# A nanobody on a helical face of a DUF1772 protein

The nanobody covered a mostly helical patch of its target, a DUF1772-domain-containing protein from Mortierellaceae. The surface was largely polar, with several long, basic side chains.

Target sequence: MVGKSLTVASIGLFAGVALSYNSIIMPSLRKISSQNALPVWAHSYNVGKKFQVGFILTSLVTGVSVYSRTENPYYLAGSLIMTSIIPYTLAFIMPVNNTLLSILDGKKSDSNIERLLTKWDQLHFGRTLMGVAAFGLVLFGELS

Starting nanobody: EVQLVESGGGLVQAGGSLRLSCVASGITVGTSDLAWYRQPPGNERDWVATIWGILIGYADSVKGRFTVSRDNAKNTLYLQMNSLEPEDTATYYCWDDKNEIWGQGTLVTVSS

This is the structural model for those sequences.
């Protein structure tokens, strides 16, 4: 019971936080200048990634554990989707993060902030979809 | 050698439409990250729109009015500009992010 609850909760919290970036945080940042939006994005990203990594790791450990005890394939599938978020981030989002942080440090021109934040938001939506899909799978696994 | 050639600029009345073209050579438009920028008279270049693979992004100032697309057979990037406003007057540039190459630009003038 504890392992199932932790798996569902960690994935659900990940999906909720991820969705809040697409639905609340990034649209709110478009209401201010790009120059002011960038440091706010950087702070929220640095804080938010700590929670999201914790949820991914929790869901991996507990989801695999539940699968090994119950043979419920939905927990394994959910854990695999959550783990796939890491290589997706490294391949597609980290280059955008690094460029945005270089602009914040004054190492690159700030003319691309709006473009890069837009790219980030769209790429991040891929992580949101992965989280929501994983959440649906483990919820379905609970009901079946 | 990477080259980007813009065309389709001209004079148009407010509310009108234009389609800009960017013909590429030395790269494949279908697999490249390409963007449109514009430089209003006396101002800095501003981002307009970008294609990133299957994803498309627009600056808020043009969203809903401009559409970017590509034709892989012609290796061409397009910018369809509708509901043009005098504030859209600028030289429009095609940009290849990977190679950091600009086109020569095409002037768009929107009269009121």

All structures here were computed, and every change in binding is a prediction rather than a measurement. Residues are numbered sequentially along each chain, not by an antibody scheme.

In the starting model, the binder's D33, D60 and D97 formed salt bridges with target K119, R30 and R115, respectively. From the framework, Y37 hydrogen-bonded to target N112 and R115, while W47 lay against E114, R115 and T118. CDR2 covered the next stretch of that helix, around Q122. Each mutant was made from, and compared with, the best design so far, called the parent. All mutations were in the binder.

## CDR2 and the surface from R30 to Q122

Together, L55I and Y58F were predicted to impair binding. In the parent, L55 rested on target Q122, and the backbone of Y58 hydrogen-bonded to target R30. The mutant could not be placed reliably, so its contacts were unknown. Phenylalanine can make the same backbone bond as tyrosine, and neither the missing hydroxyl nor the altered branching at 55 could be singled out.

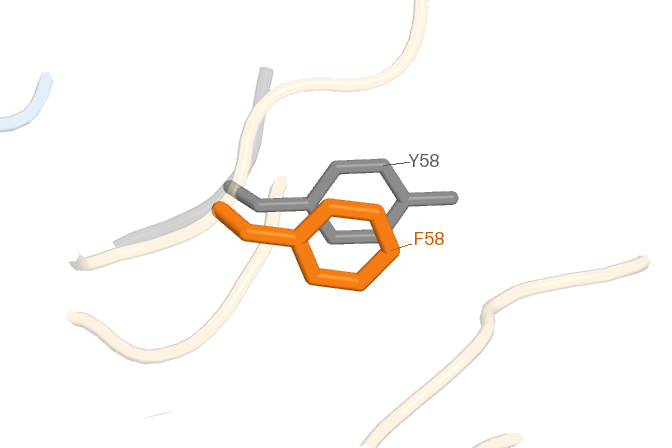
Y58F is shown with the old side chain gray and the new one orange; target residues, blue in other close-ups, are too distant to be drawn. In every panel, a dashed line is a polar contact in that particular model; the text goes by what most predictions agree on, which may be fewer bonds.

The combination L55I, I56T and Y58R was also predicted to impair binding. It altered the same positions plus I56, whose backbone hydrogen-bonded to target Q122, and no dependable arrangement of the complex emerged. An arginine near target R30 might have been repelled, although its effect was not separated from the others.

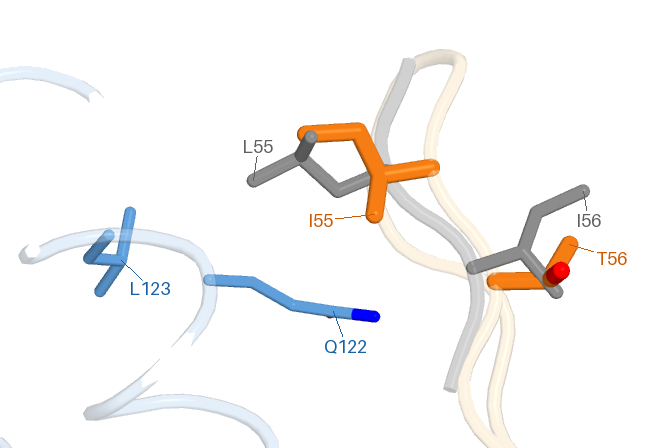
L55I and I56T are shown beside target Q122 and L123.

G57V with A59E impaired predicted binding severely. G57 had only grazed target T118 and Q122, as A59 had R30 and E114, and the mutant's position was uncertain. Small residues can matter for the room they leave: valine may have crowded the helix or strained the loop, and glutamate may have met the like charge of E114.

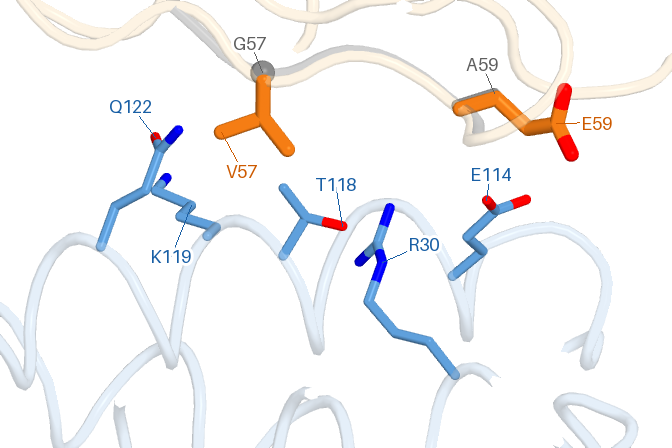
G57V and A59E are laid onto the parent's pose, with target R30, E114, T118, K119 and Q122.

A mutant carrying D33A, G57V and Y58T was predicted to bind less well. Alanine removed the CDR1 carboxylate that had paired with target K119, while the CDR2 mutations put branched side chains at the glycine near T118 and at the residue bonded to R30. Without a trustworthy model of the complex, the lost charge was only one plausible cause.

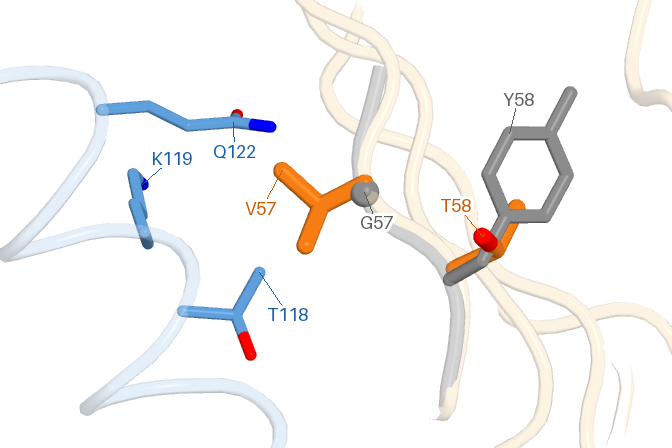
G57V and Y58T are superimposed on the parent's pose near target T118, K119 and Q122.

On its own, L55N was predicted to impair binding. Leucine had lain against target Q122, whereas the asparagine mutant found no well-defined position. The two side chains are similar in size, which suggested that this site benefited from nonpolar surface, even though its partner was a glutamine.

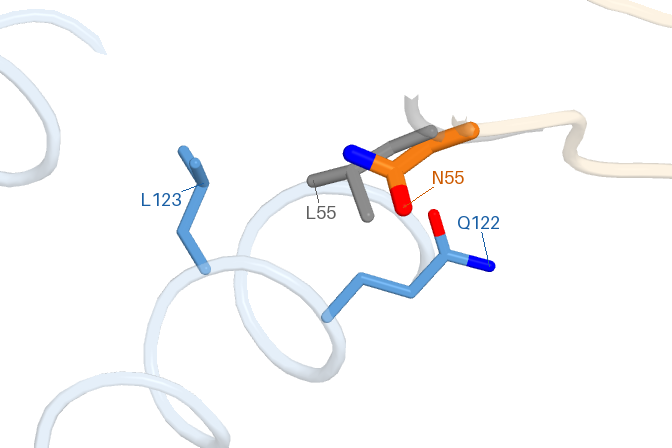
L55N is shown next to target Q122 and L123.

Predicted binding also fell with L55V and I56L. Both parent residues had engaged target Q122, through packing and a backbone hydrogen bond respectively, and the new contacts could not be established. Since both replacements were aliphatic, hydrophobicity alone seemed insufficient; reach or shape probably mattered too.

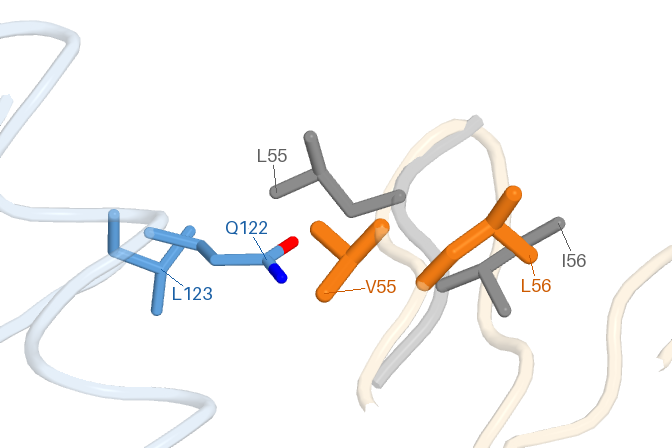
L55V and I56L appear with target Q122 and L123.

I56T alone left predicted binding essentially unchanged and was not kept. Threonine preserved the hydrogen bond to target Q122, as was reasonable for a bond made by the backbone. Elsewhere, the binder's E100 gained a salt bridge with target K108, without evident net benefit.

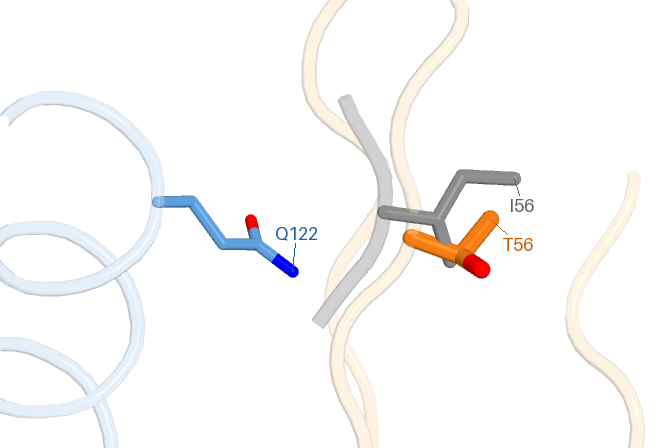
I56T is shown with target Q122.

## The CDR loops around R115 and K119

T50P, I56F and D97W together were predicted to impair binding greatly. T50 in CDR2 had brushed target R115, D97 in CDR3 had formed a salt bridge with it, and I56 had bonded to Q122. The mutant had no reliable placement. Tryptophan removed the charge at 97, proline could have distorted the strand at 50, and phenylalanine added bulk at 56, so several causes were possible.

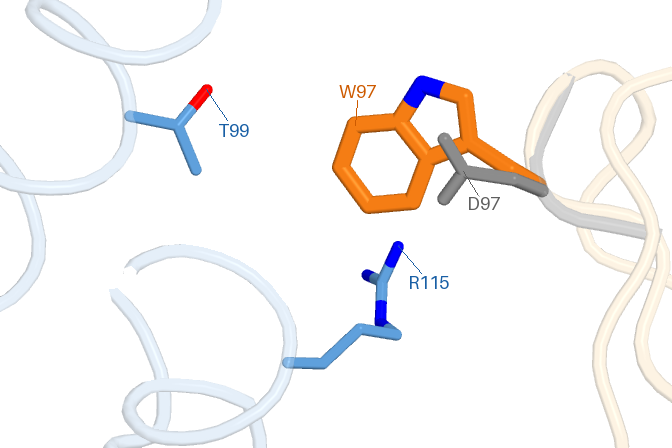
D97W is laid onto the parent's pose beside target T99 and R115.

L55W, I56T and D97E together were predicted to improve binding, and this mutant became the parent. W55 lay on target Q122 as leucine had, and T56 kept its backbone bond. E97 paired with both R115 and K119 of the target, where aspartate had reached only R115. The gain came despite the binder's K63 moving near the like-charged target R30. Because I56T alone had been neutral, the longer acid or the broader ring probably helped, but their contributions were not separated.

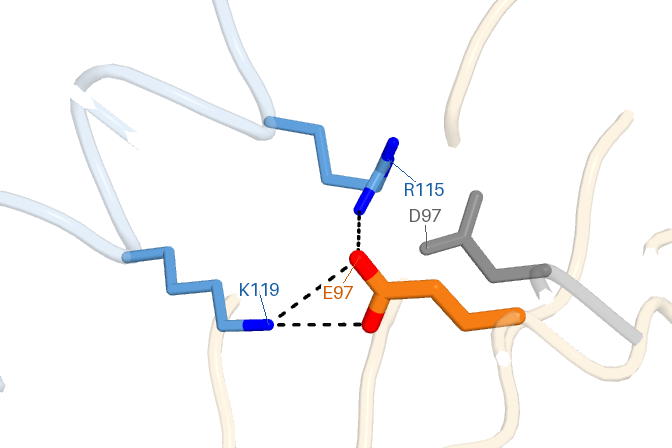
D97E is shown with target R115 and K119.

Adding D33I, W55A and G57D to this parent sharply impaired predicted binding. D33 by now made only marginal contact with target K119, W55 covered Q122, and G57 sat close to T118 and Q122. The mutant's contacts could not be read with confidence. It had lost an acid near a lysine, given up a large packing surface and acquired a charge in place of glycine, any of which might have been costly.

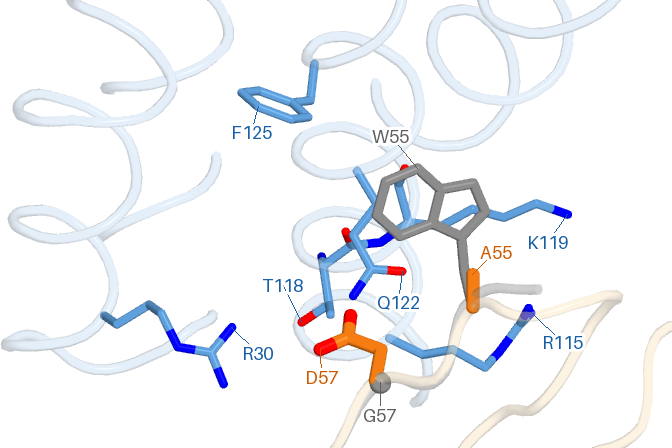
G57D and W55A are overlaid on the parent's pose, with target R30, R115, T118, K119, Q122 and F125.

T28D in CDR1 and E100D in CDR3 were jointly predicted to improve binding, and both were carried forward. Neither position held a steady contact with the target before or after, although the binder's W52 picked up packing against target T118. Extra negative charge might have suited the basic patch, but the direct contacts did not explain the result.

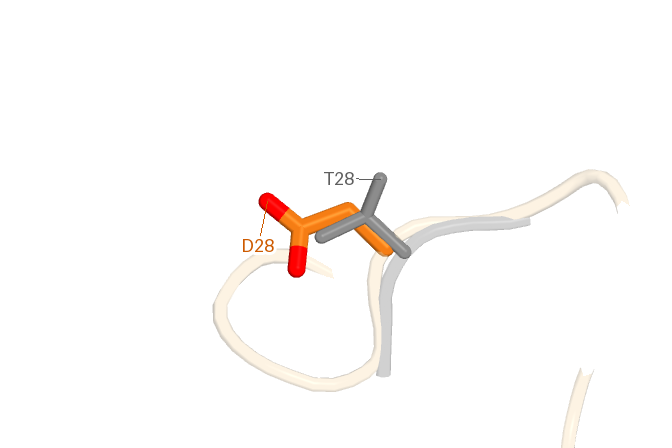
T28D is shown with no target residue near enough to be drawn.

The single mutation D33E improved predicted binding and gave the next parent. Where aspartate had scarcely reached target K119, glutamate lay along it and formed salt bridges with both K119 and R115. The extra methylene apparently supplied the necessary reach.

The neighbouring binder residues adjusted as well. E97 lost its salt bridges to R115 and K119, while W52 gave up its contact with target T118, gaining a hydrogen bond to Q122 and packing against L123. E33 had thus taken over the partners of E97, and the benefit may have come from the whole rearrangement.

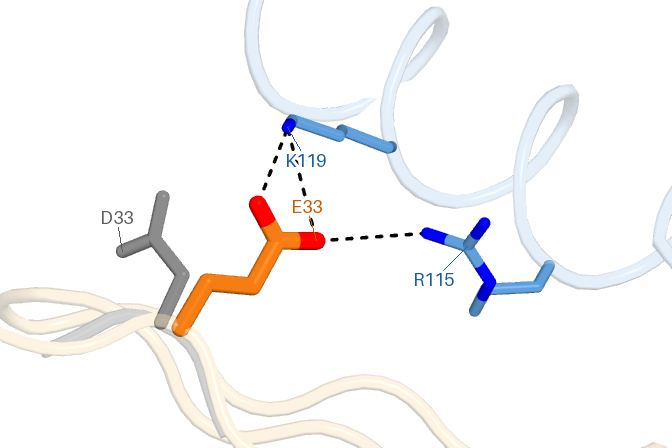
D33E is shown with target R115 and K119.

## CDR2 and CDR3 along the helix from R115 to F125

The mutant with T50K, Y58G and E97I was predicted to bind far less well. In this parent all three positions made only light contact, T50 and E97 with target R115, and Y58 with R30 and E114. No convincing model of the mutant complex emerged. Adding a lysine and removing an acid near R115 probably worsened the charge match, and glycine may have loosened CDR2.

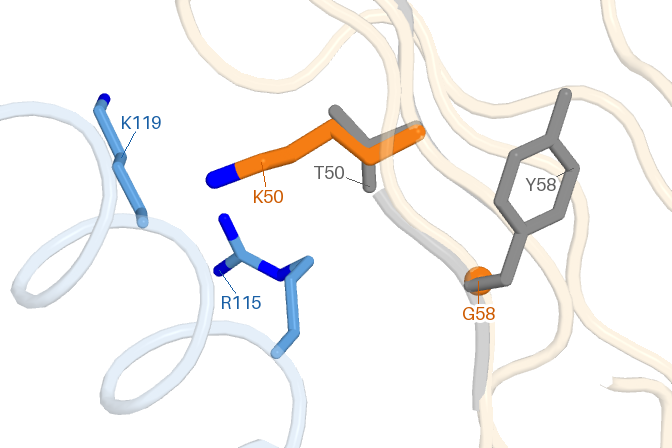
T50K and Y58G are laid onto the parent's pose, with target R115 and K119.

W52L by itself was predicted to impair binding. The tryptophan had rested against target K119 and L123 and hydrogen-bonded to Q122, whereas leucine kept no persistent contact. An indole offers both a broad face and a hydrogen-bond donor; leucine has no side-chain donor and was presumably too small to span the site.

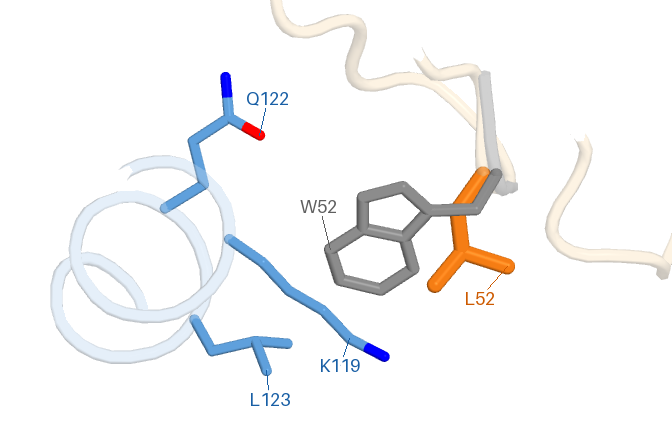
W52L is shown among target K119, Q122 and L123.

Combining T50Y, T56N and W95K strongly impaired predicted binding. Y50 lay against target R115, T118 and K119, far more contact than threonine had made, and N56 retained the backbone bond to Q122. The binder's E97 also settled against R115 and regained a salt bridge with it.

Against these gains, W95 in CDR3 had rested on target R115, and K95 made no lasting contact. The binder also lost the W52 hydrogen bond to Q122 and the packing of W55 against F125. Lysine may have been unwelcome beside an arginine, or the tyrosine may have displaced CDR2. In either case, new contacts at one position were a poor guide to the interface as a whole.

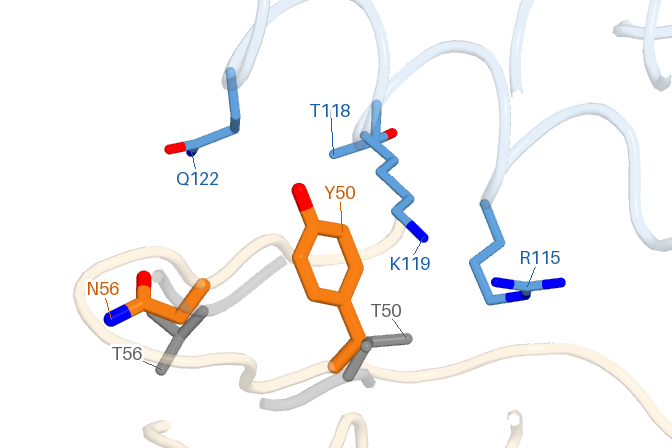
T50Y and T56N are shown with target R115, T118, K119 and Q122.

## The whole interface

The best design was the parent produced by D33E, which carried T28D, D33E, L55W, I56T, D97E and E100D. It was predicted to bind far better than the starting nanobody, with moderate confidence in the modelled interface.

Final nanobody: EVQLVESGGGLVQAGGSLRLSCVASGIDVGTSELAWYRQPPGNERDWVATIWGIWTGYADSVKGRFTVSRDNAKNTLYLQMNSLEPEDTATYYCWDEKNDIWGQGTLVTVSS

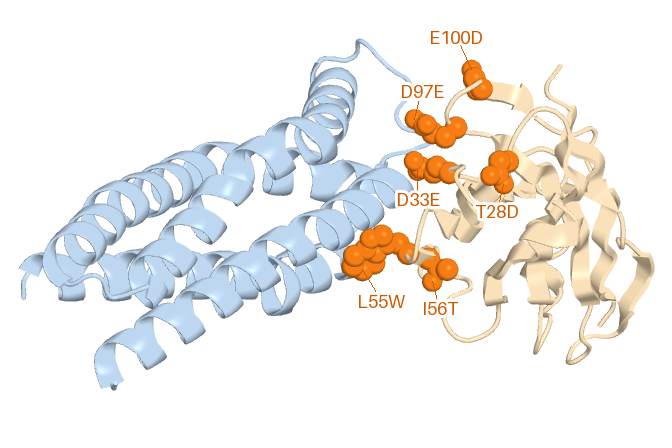
The final complex is shown with the target pale blue, the binder pale orange and the side chains that differ from the start as orange spheres.

The predictions favored a binder that met this target's basic residues with acids of sufficient reach. The clearest case was glutamate at binder position 33, paired with target R115 and K119. Glutamate at 97 and aspartates at 28 and 100 arrived in favorable combinations, but held no firm contacts in the final model.

They also favored broad aromatic side chains along the helix: tryptophan at binder position 52 against K119, Q122 and L123 and, on less direct evidence, at 55 against Q122 and F125 and at 95 against R115. Position 56 bonded through its backbone and accepted isoleucine or threonine. The framework residues Y37, W47 and D60 kept their contacts but were never mutated. Nor were the close like charges tested, binder D60 with target E114 and binder K63 with target R30.

The predictions argued most directly against leucine at 52 and asparagine at 55. Every mutant that replaced the binder's T50, G57 or Y58, removed the acid at 33 or 97, or put a lysine near target R115 also fared worse, although always with other mutations present. Overall, they favored long acids facing R115 and K119, tryptophans lying along the helix, and small residues left in place at 50 and 57.